Q: How does a binder grip a surface where oily side chains lie among polar and charged ones? It has to cover the former while leaving the latter either a partner or access to water. Here the target is an HTH arsR-type domain-containing protein, and the design is an 89-residue minibinder.

Target: MKTPTMPMASELNLTTVCNALGDPVRMKIAHCLASSGEKNCSAFEVDHISKSTLSHHIKILREAGLIRPRIEGKQHFYSLRKEDLNSRFPGLVELILNTTEEYVH

Starting binder: SSSSELIRLIRSNDSPEEFFRDLLPLLPGLSPALRALQYLAGYANVFERYQRRGGSSDEELERELRREERRAERRYRAAEERARRRRRR

Predicted structure:
């Protein structure tokens, strides 16, 4: 049984991170976490997507090392790995914070 | 041409972190930020290929950069079209 692991900060890869954020849904999720802090997945306001599609996007963000899971009972919470991202890619979190208006409907 | 600054950054940086740091200010406005991130992904690909190969000619780098920019613009336009259709509903 494999436990989902996230990359260590030293393992973050620029190409993988940029490709993970290069999607409107994943950018909206990342922005939400950057601006509001930790959220469970039911709090993401992503229009017209199924739970399985949302889960796919979360997996991509988690595997790229952008978000950290926390399980509390049956609830899955996620937060942005701000400190690791600021250490490896200064300015990336600010870029995420500055993107909201292109994705709001 | 704008490619010459990108080529200089690719040749002058030793790590992806340094490359990102120096490239980020050259993307003024970052508007829209999705477009900027899709371009950054392409530039990171070219940089990593260059590092792995141990170098490339200016002509090869320019060709690779142009290819990645076309891919990024296509991805951005597709994403913008999907968002525009959502707004119509």
């Amino acid at each position: 049984m494999k436990t989902p692991t996230m990359p260590m900060a030293s393992e973050l890869n620029l190409t993988t991170v940029c490709n993970a954020l290069g999607d409107p849904v994943r950018m909206k999720i990342a922005h939400c976490l950057a601006s509001s802090g930790e959220k469970n997945c039911s709090a993401f306001e992503v229009d017209h997507i199924s739970k399985s599609t949302l889960s796919h996007h979360i997996k991509i963000l988690r595997e790229a090392g952008l978000i950290r899971p926390r399980i509390e009972g049956k609830q899955h919470f996620y937060s942005l790995r701000k400190e690791d991202l600021n250490s490896r890619f200064p300015g990336l979190v600010e870029l995420i914070l500055n993107t909201t208006e292109e994705y709001v409907h | 041409s704008s490619s010459s600054e990108l080529i200089r950054l690719i040749r002058s940086n030793d790590s992806p972190e340094e490359f990102f740091r120096d490239l980020l200010p050259l993307l003024p406005g970052l508007s829209p930020a999705l477009r900027a991130l899709q371009y950054l992904a392409g530039y990171a690909n070219v940089f990593e290929r260059y590092q792995r190969r141990g170098g490339s000619s200016d002509e090869e780098l320019e060709r690779e950069l142009r290819r990645e920019e076309r891919r990024a613009e296509r991805r951005y336009r597709a994403a913008e079209e999907r968002a525009r259709r959502r707004r119509r509903r």

A: By matching each patch in shape and chemistry. All structures and binding outcomes here are computed, not measured. Each round edits the current lead, initially the starting binder.

Q: True or false: proline 32 to serine with leucine 37 to isoleucine would outperform the current lead.

A: False, the two are predicted to roughly tie, so neither edit is kept. In a binder loop, Pro32 rests against target Glu102, whereas serine only grazes Tyr103. In helix 3, Ile37 keeps leucine's hydrophobic contacts with target Leu21, Met27 and Leu95 and adds Cys18.

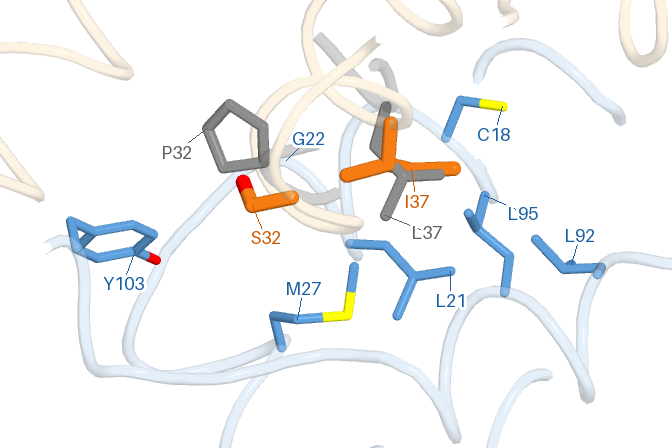
Proline 32 to serine and leucine 37 to isoleucine, with old side chains gray, new ones orange, and target residues including Cys18, Leu95 and Tyr103 blue. Each close-up shows one of several predicted models, with close polar atoms joined by dashes; the text goes by what most predictions agree on, which may be fewer bonds.

Q: Leucine 40 to methionine with alanine 83 to lysine would impair recognition. True?

A: Not true; predicted recognition stays about steady, and the current lead stands. Binder Leu40, in helix 3, only brushes target Cys18 and Leu95, and methionine brushes just Cys18. Position 83, in helix 4, makes no lasting contact either way.

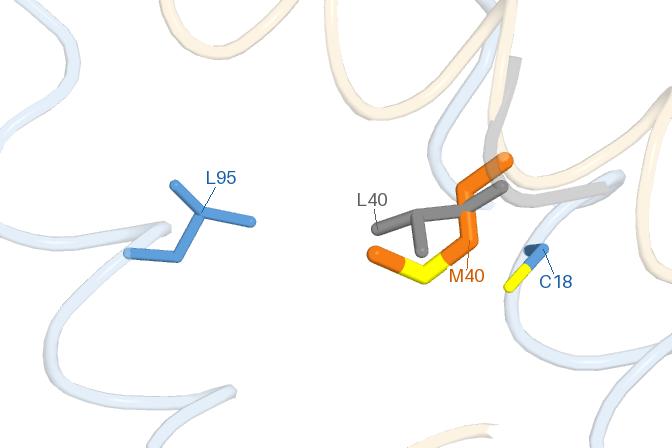
Leucine 40 to methionine, with target Cys18 and Leu95.

Q: Does phenylalanine 20 to leucine with arginine 87 to threonine favour or disfavour binding?

A: It disfavours predicted binding, and both edits are dropped. Binder Phe20, in helix 2, lies against target Leu14, Phe89 and Leu92, and the smaller leucine no longer reaches Leu92. Binder position 87 has no stable contact before or after, so poorer filling of that hydrophobic patch is the likelier cause.

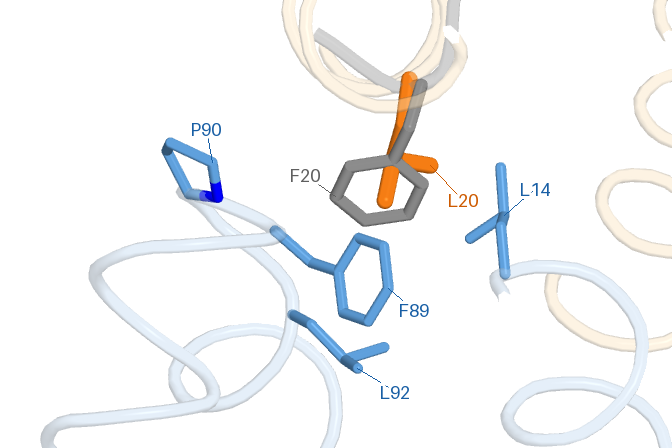
Phenylalanine 20 to leucine, with target Leu14, Phe89 and Leu92.

Q: Do glutamate 17 to arginine and alanine 44 to glutamate render the binder less effective?

A: Yes, far less effective in the prediction, so both are discarded. Binder Glu17 forms a salt bridge from helix 2 to target Arg88, and Ala44 in helix 3 sits against target Leu14 and Thr15. The variant cannot be placed reliably, so its contacts are unknown. Charge repulsion at 17 and crowding at 44 are both plausible.

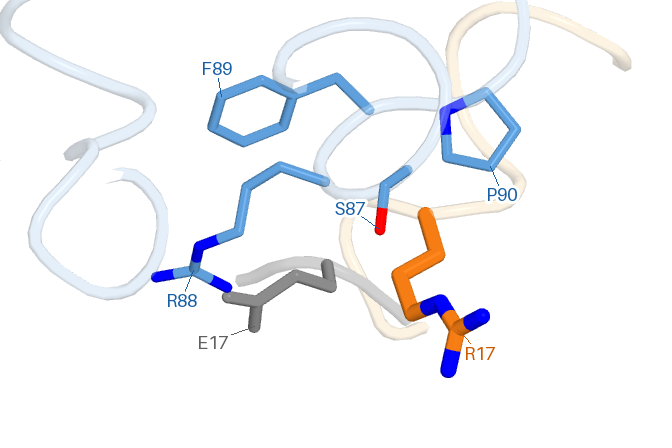
Glutamate 17 to arginine, with target Arg88 and Phe89.

Q: Characterise the effect of glutamate 48 to asparagine with arginine 75 to tyrosine.

A: Unfavourable: modelled binding suffers, and neither is kept. Binder Glu48 hydrogen-bonds to target Asn13 and Thr15, while the shorter asparagine scarcely reaches Thr15. Binder position 75 trades a hydrogen bond to target Asn19 for one to Asp23, plus contact with Pro24. Binder Gln38 also loses its bond to the backbone of target Gly22. Any of these losses could contribute.

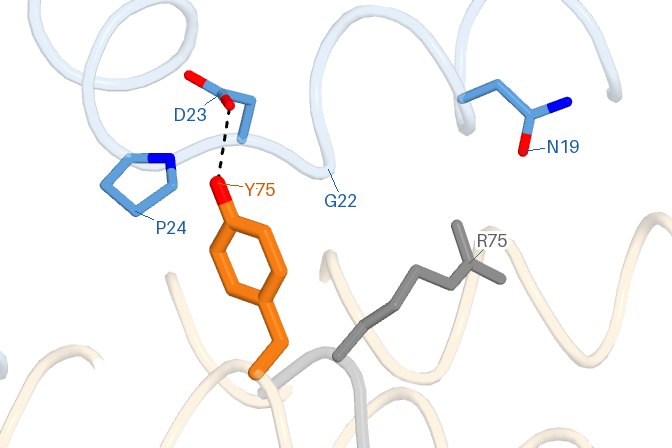
Arginine 75 to tyrosine, with target Asn19, Asp23 and Pro24.

Q: Would you expect phenylalanine 20 to tyrosine with glutamate 48 to aspartate to loosen the binder's hold?

A: No, the expected hold is about unchanged, and the current lead remains. Binder Tyr20 keeps a ring against target Leu14 and Phe89, packs against Pro90 instead of Leu92, and hydrogen-bonds to the backbone of both. Binder Asp48 keeps the bond to target Thr15 but loses Asn13. Both edits may be tolerated, or they may offset each other.

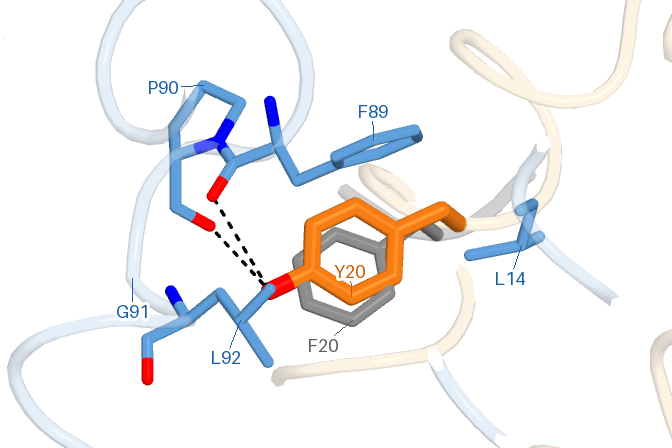
Phenylalanine 20 to tyrosine, with target Leu14, Phe89, Pro90 and Leu92.

Q: True or false: alanine 33 to proline would outperform the current lead.

A: True, it is predicted to, and it becomes the current lead. Binder Ala33 touches target Leu95 and Thr99; proline keeps both and adds Asn98. This position begins helix 3, where proline's lack of a backbone NH costs little, so its ring probably adds surface and rigidity without disrupting the helix.

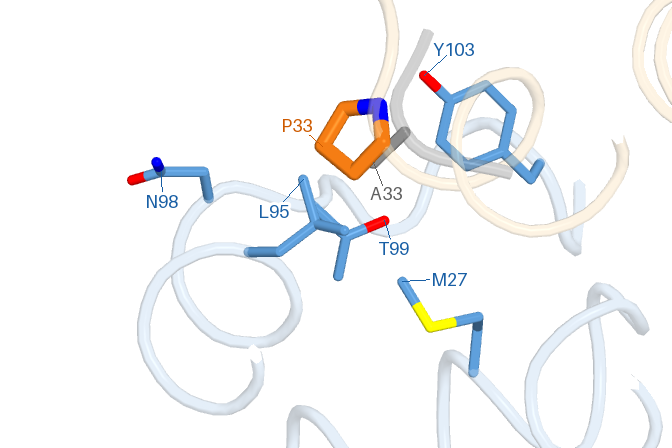
Alanine 33 to proline, with target Leu95, Asn98 and Thr99.

Q: Leucine 34 to methionine would impair recognition. True?

A: True, predicted recognition is impaired, so leucine stays. Binder Leu34, in helix 3, covers target Gly22, Asp23 and Pro24, and methionine exchanges Pro24 for Met27. Both side chains are hydrophobic, which suggests that leucine's branched shape suits this spot.

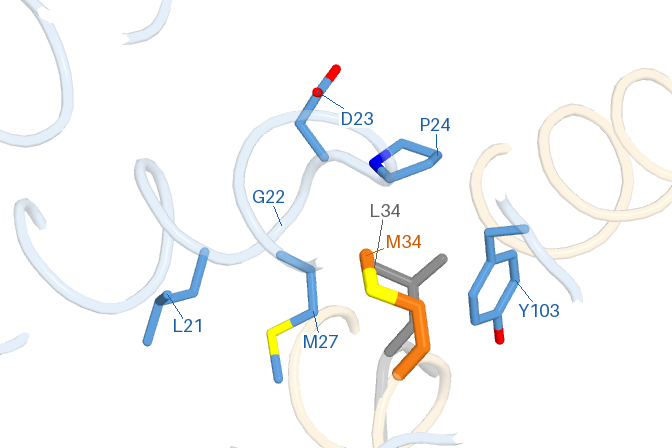
Leucine 34 to methionine, with target Gly22, Asp23, Pro24 and Met27.

Q: Comment on whether proline 32 to serine with asparagine 45 to glutamine favours binding.

A: It favours computed binding, and both edits join the current lead. Binder Pro32 now leans on target Tyr103, while serine has no settled contact. In helix 3, Asn45 only skims target Thr15 and Asn19, whereas Gln45 makes a backbone hydrogen bond with Thr15. That bond may help, but neither edit is tested alone.

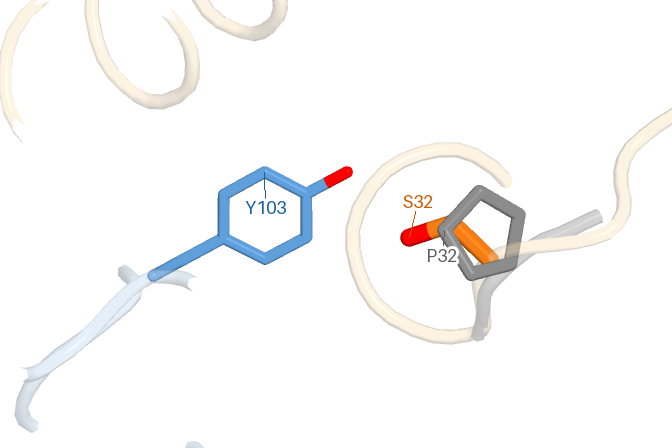
Proline 32 to serine, with target Tyr103.

Q: Do glutamate 17 to tyrosine and leucine 24 to isoleucine make the binder less effective?

A: Yes, predicted binding is far poorer, and both are rejected. Binder Tyr17 lies against target Arg88 and Pro90 but cannot form the salt bridge. Further along helix 2, Ile24 loses leucine's faint contact with target Gly91 and Leu95. Both variants lacking Glu17 fare very badly, which implicates the charge pair, though each carries a second edit.

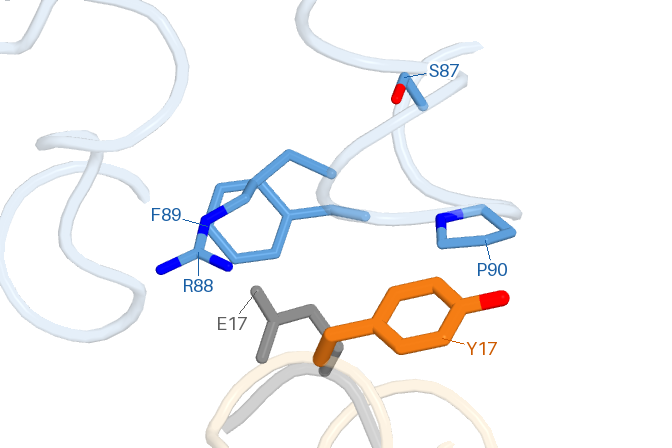
Glutamate 17 to tyrosine, with target Arg88 and Pro90.

Q: How would you characterise arginine 35 to glutamate with tyrosine 76 to phenylalanine?

A: Neutral: predicted binding is essentially unaltered, and neither carries forward. Binder position 35, in helix 3, has no regular target partner with either charge. In helix 4, position 76 goes from no lasting contact to a glancing one with target Tyr103.

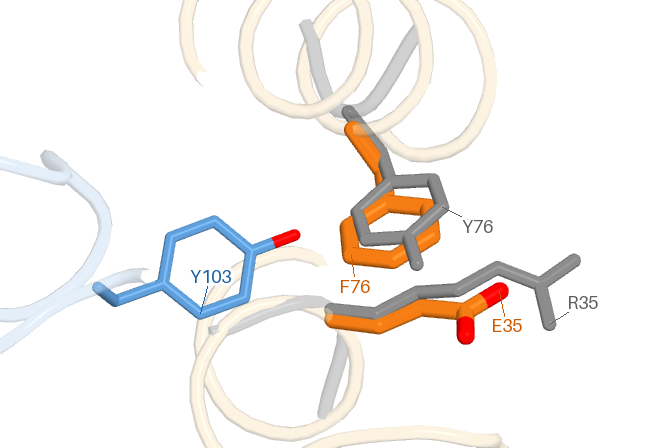
Arginine 35 to glutamate and tyrosine 76 to phenylalanine, with target Tyr103.

Q: Would arginine 35 to glutamate with alanine 44 to serine loosen the hold?

A: No, the modelled hold is much the same, so the current lead stands. Binder position 35 stays out of contact. Ser44 fits against target Leu14 and Thr15 as alanine does, and its hydrogen bond to Thr15 replaces a backbone one, perhaps an even trade.

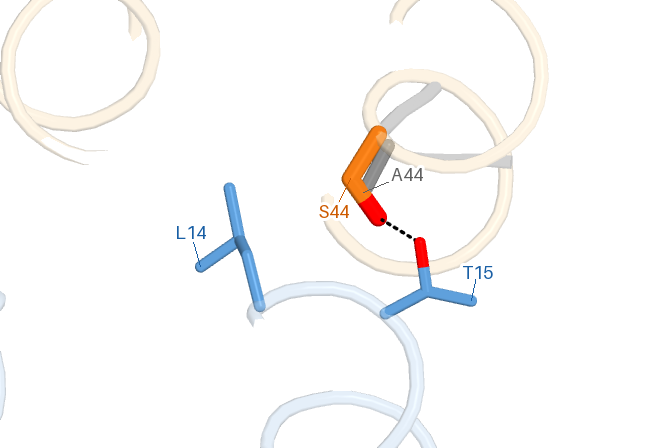
Alanine 44 to serine, with target Leu14 and Thr15.

Q: True or false: tyrosine 76 to phenylalanine alone would outperform the current lead.

A: False, the prediction is a near tie, and tyrosine stays. Neither ring consistently meets the target, so the hydroxyl seems to matter little. Binder Ala79 loses contact with target Pro24 at no evident cost.

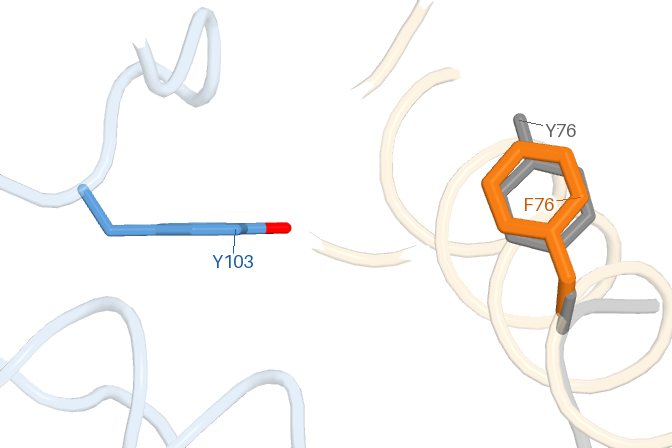
Tyrosine 76 to phenylalanine, with target Tyr103.

Q: Glutamine 38 to valine with glutamate 80 to leucine would impair recognition. True?

A: Not true; computed recognition holds roughly steady, and neither is adopted. In helix 3, Val38 still touches target Gly22 but loses glutamine's hydrogen bond to its backbone. Binder position 80 stays off the interface. Elsewhere, binder Arg75 loses a bond to the same glycine, while binder Arg82 gains a salt bridge to target Asp23, which may compensate.

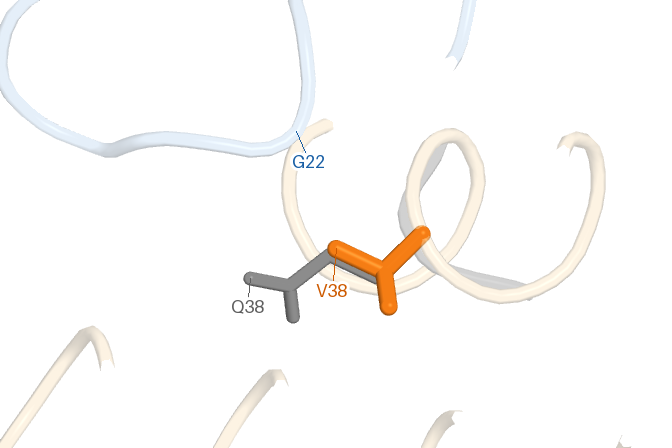
Glutamine 38 to valine, with target Gly22.

Q: Does leucine 37 to isoleucine with alanine 44 to serine favour or disfavour binding?

A: It favours predicted binding, and both enter the current lead. Binder Ile37 meets target Cys18, Leu21, Met27 and Leu95, just as leucine does by now, and Ser44 again replaces a backbone bond to target Thr15 with its own. Each edit appears in an earlier tie, and the contacts do not explain why this pairing gains.

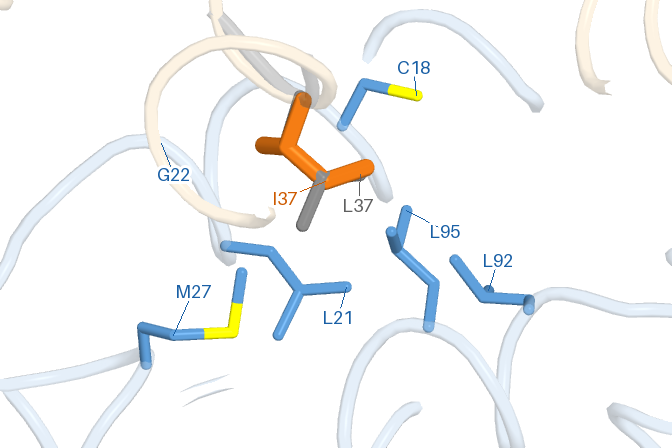
Leucine 37 to isoleucine, with target Cys18, Leu21, Met27 and Leu95.

Q: Do leucine 34 to glutamine and tyrosine 76 to valine render the binder less effective?

A: Yes, less effective as modelled, so both are dropped. Binder Gln34 hydrogen-bonds to target Tyr103 and the Gly22 backbone but gives up leucine's packing across Gly22, Asp23 and Pro24. Binder Val76 loses a slight touch on target Tyr103, and binder Ala79 leaves target Pro24. As with methionine, uncovering Pro24 may be the cost, though the valine could contribute.

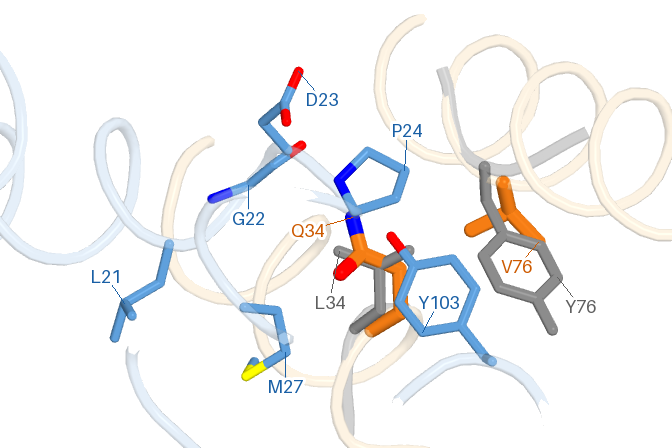
Leucine 34 to glutamine and tyrosine 76 to valine, with target Gly22, Pro24 and Tyr103.

Q: Which design is best overall?

A: The one combining proline 32 to serine, alanine 33 to proline, leucine 37 to isoleucine, alanine 44 to serine and asparagine 45 to glutamine. Its predicted binding is far better than the starting binder's, with a confidently modelled interface in which binder Ser32 hydrogen-bonds to target Tyr103.

Final binder: SSSSELIRLIRSNDSPEEFFRDLLPLLPGLSSPLRAIQYLAGYSQVFERYQRRGGSSDEELERELRREERRAERRYRAAEERARRRRRR

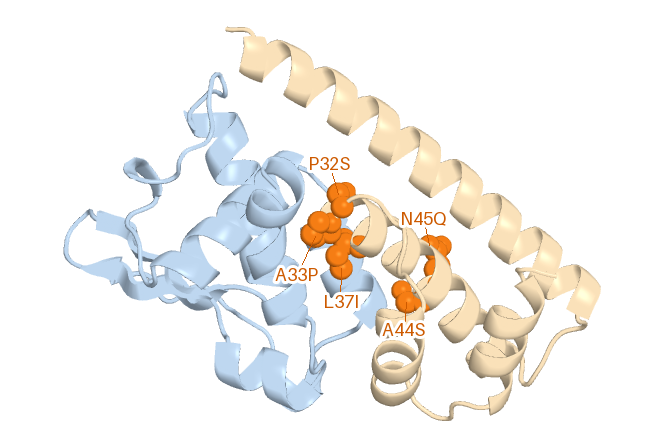
The final complex, with the target pale blue, the binder pale orange, and side chains that differ from the start as orange spheres.

Q: What does this target want from a binder?

A: The predictions favour a closely fitted hydrophobic centre. That means an aromatic ring at binder position 20 against target Leu14 and Phe89, proline at 33 against target Leu95, Asn98 and Thr99, leucine at 34 over target Gly22 to Pro24, and a branched hydrophobe at 37 against target Leu21 and Met27.

Around it, they favour glutamate at binder position 17 for target Arg88, a small residue at 44, and an acid at 48 that reaches target Thr15. Binder Ser32 with Gln45, and Ile37 with Ser44, are supported only as pairs.

They argue against methionine or glutamine at 34 and, from paired edits, against losing the acid at 17, shrinking 20, putting glutamate at 44, or combining asparagine at 48 with tyrosine at 75. Edits at binder positions with little target contact, such as 35, 40, 76, 80 and 83, show no predicted gain.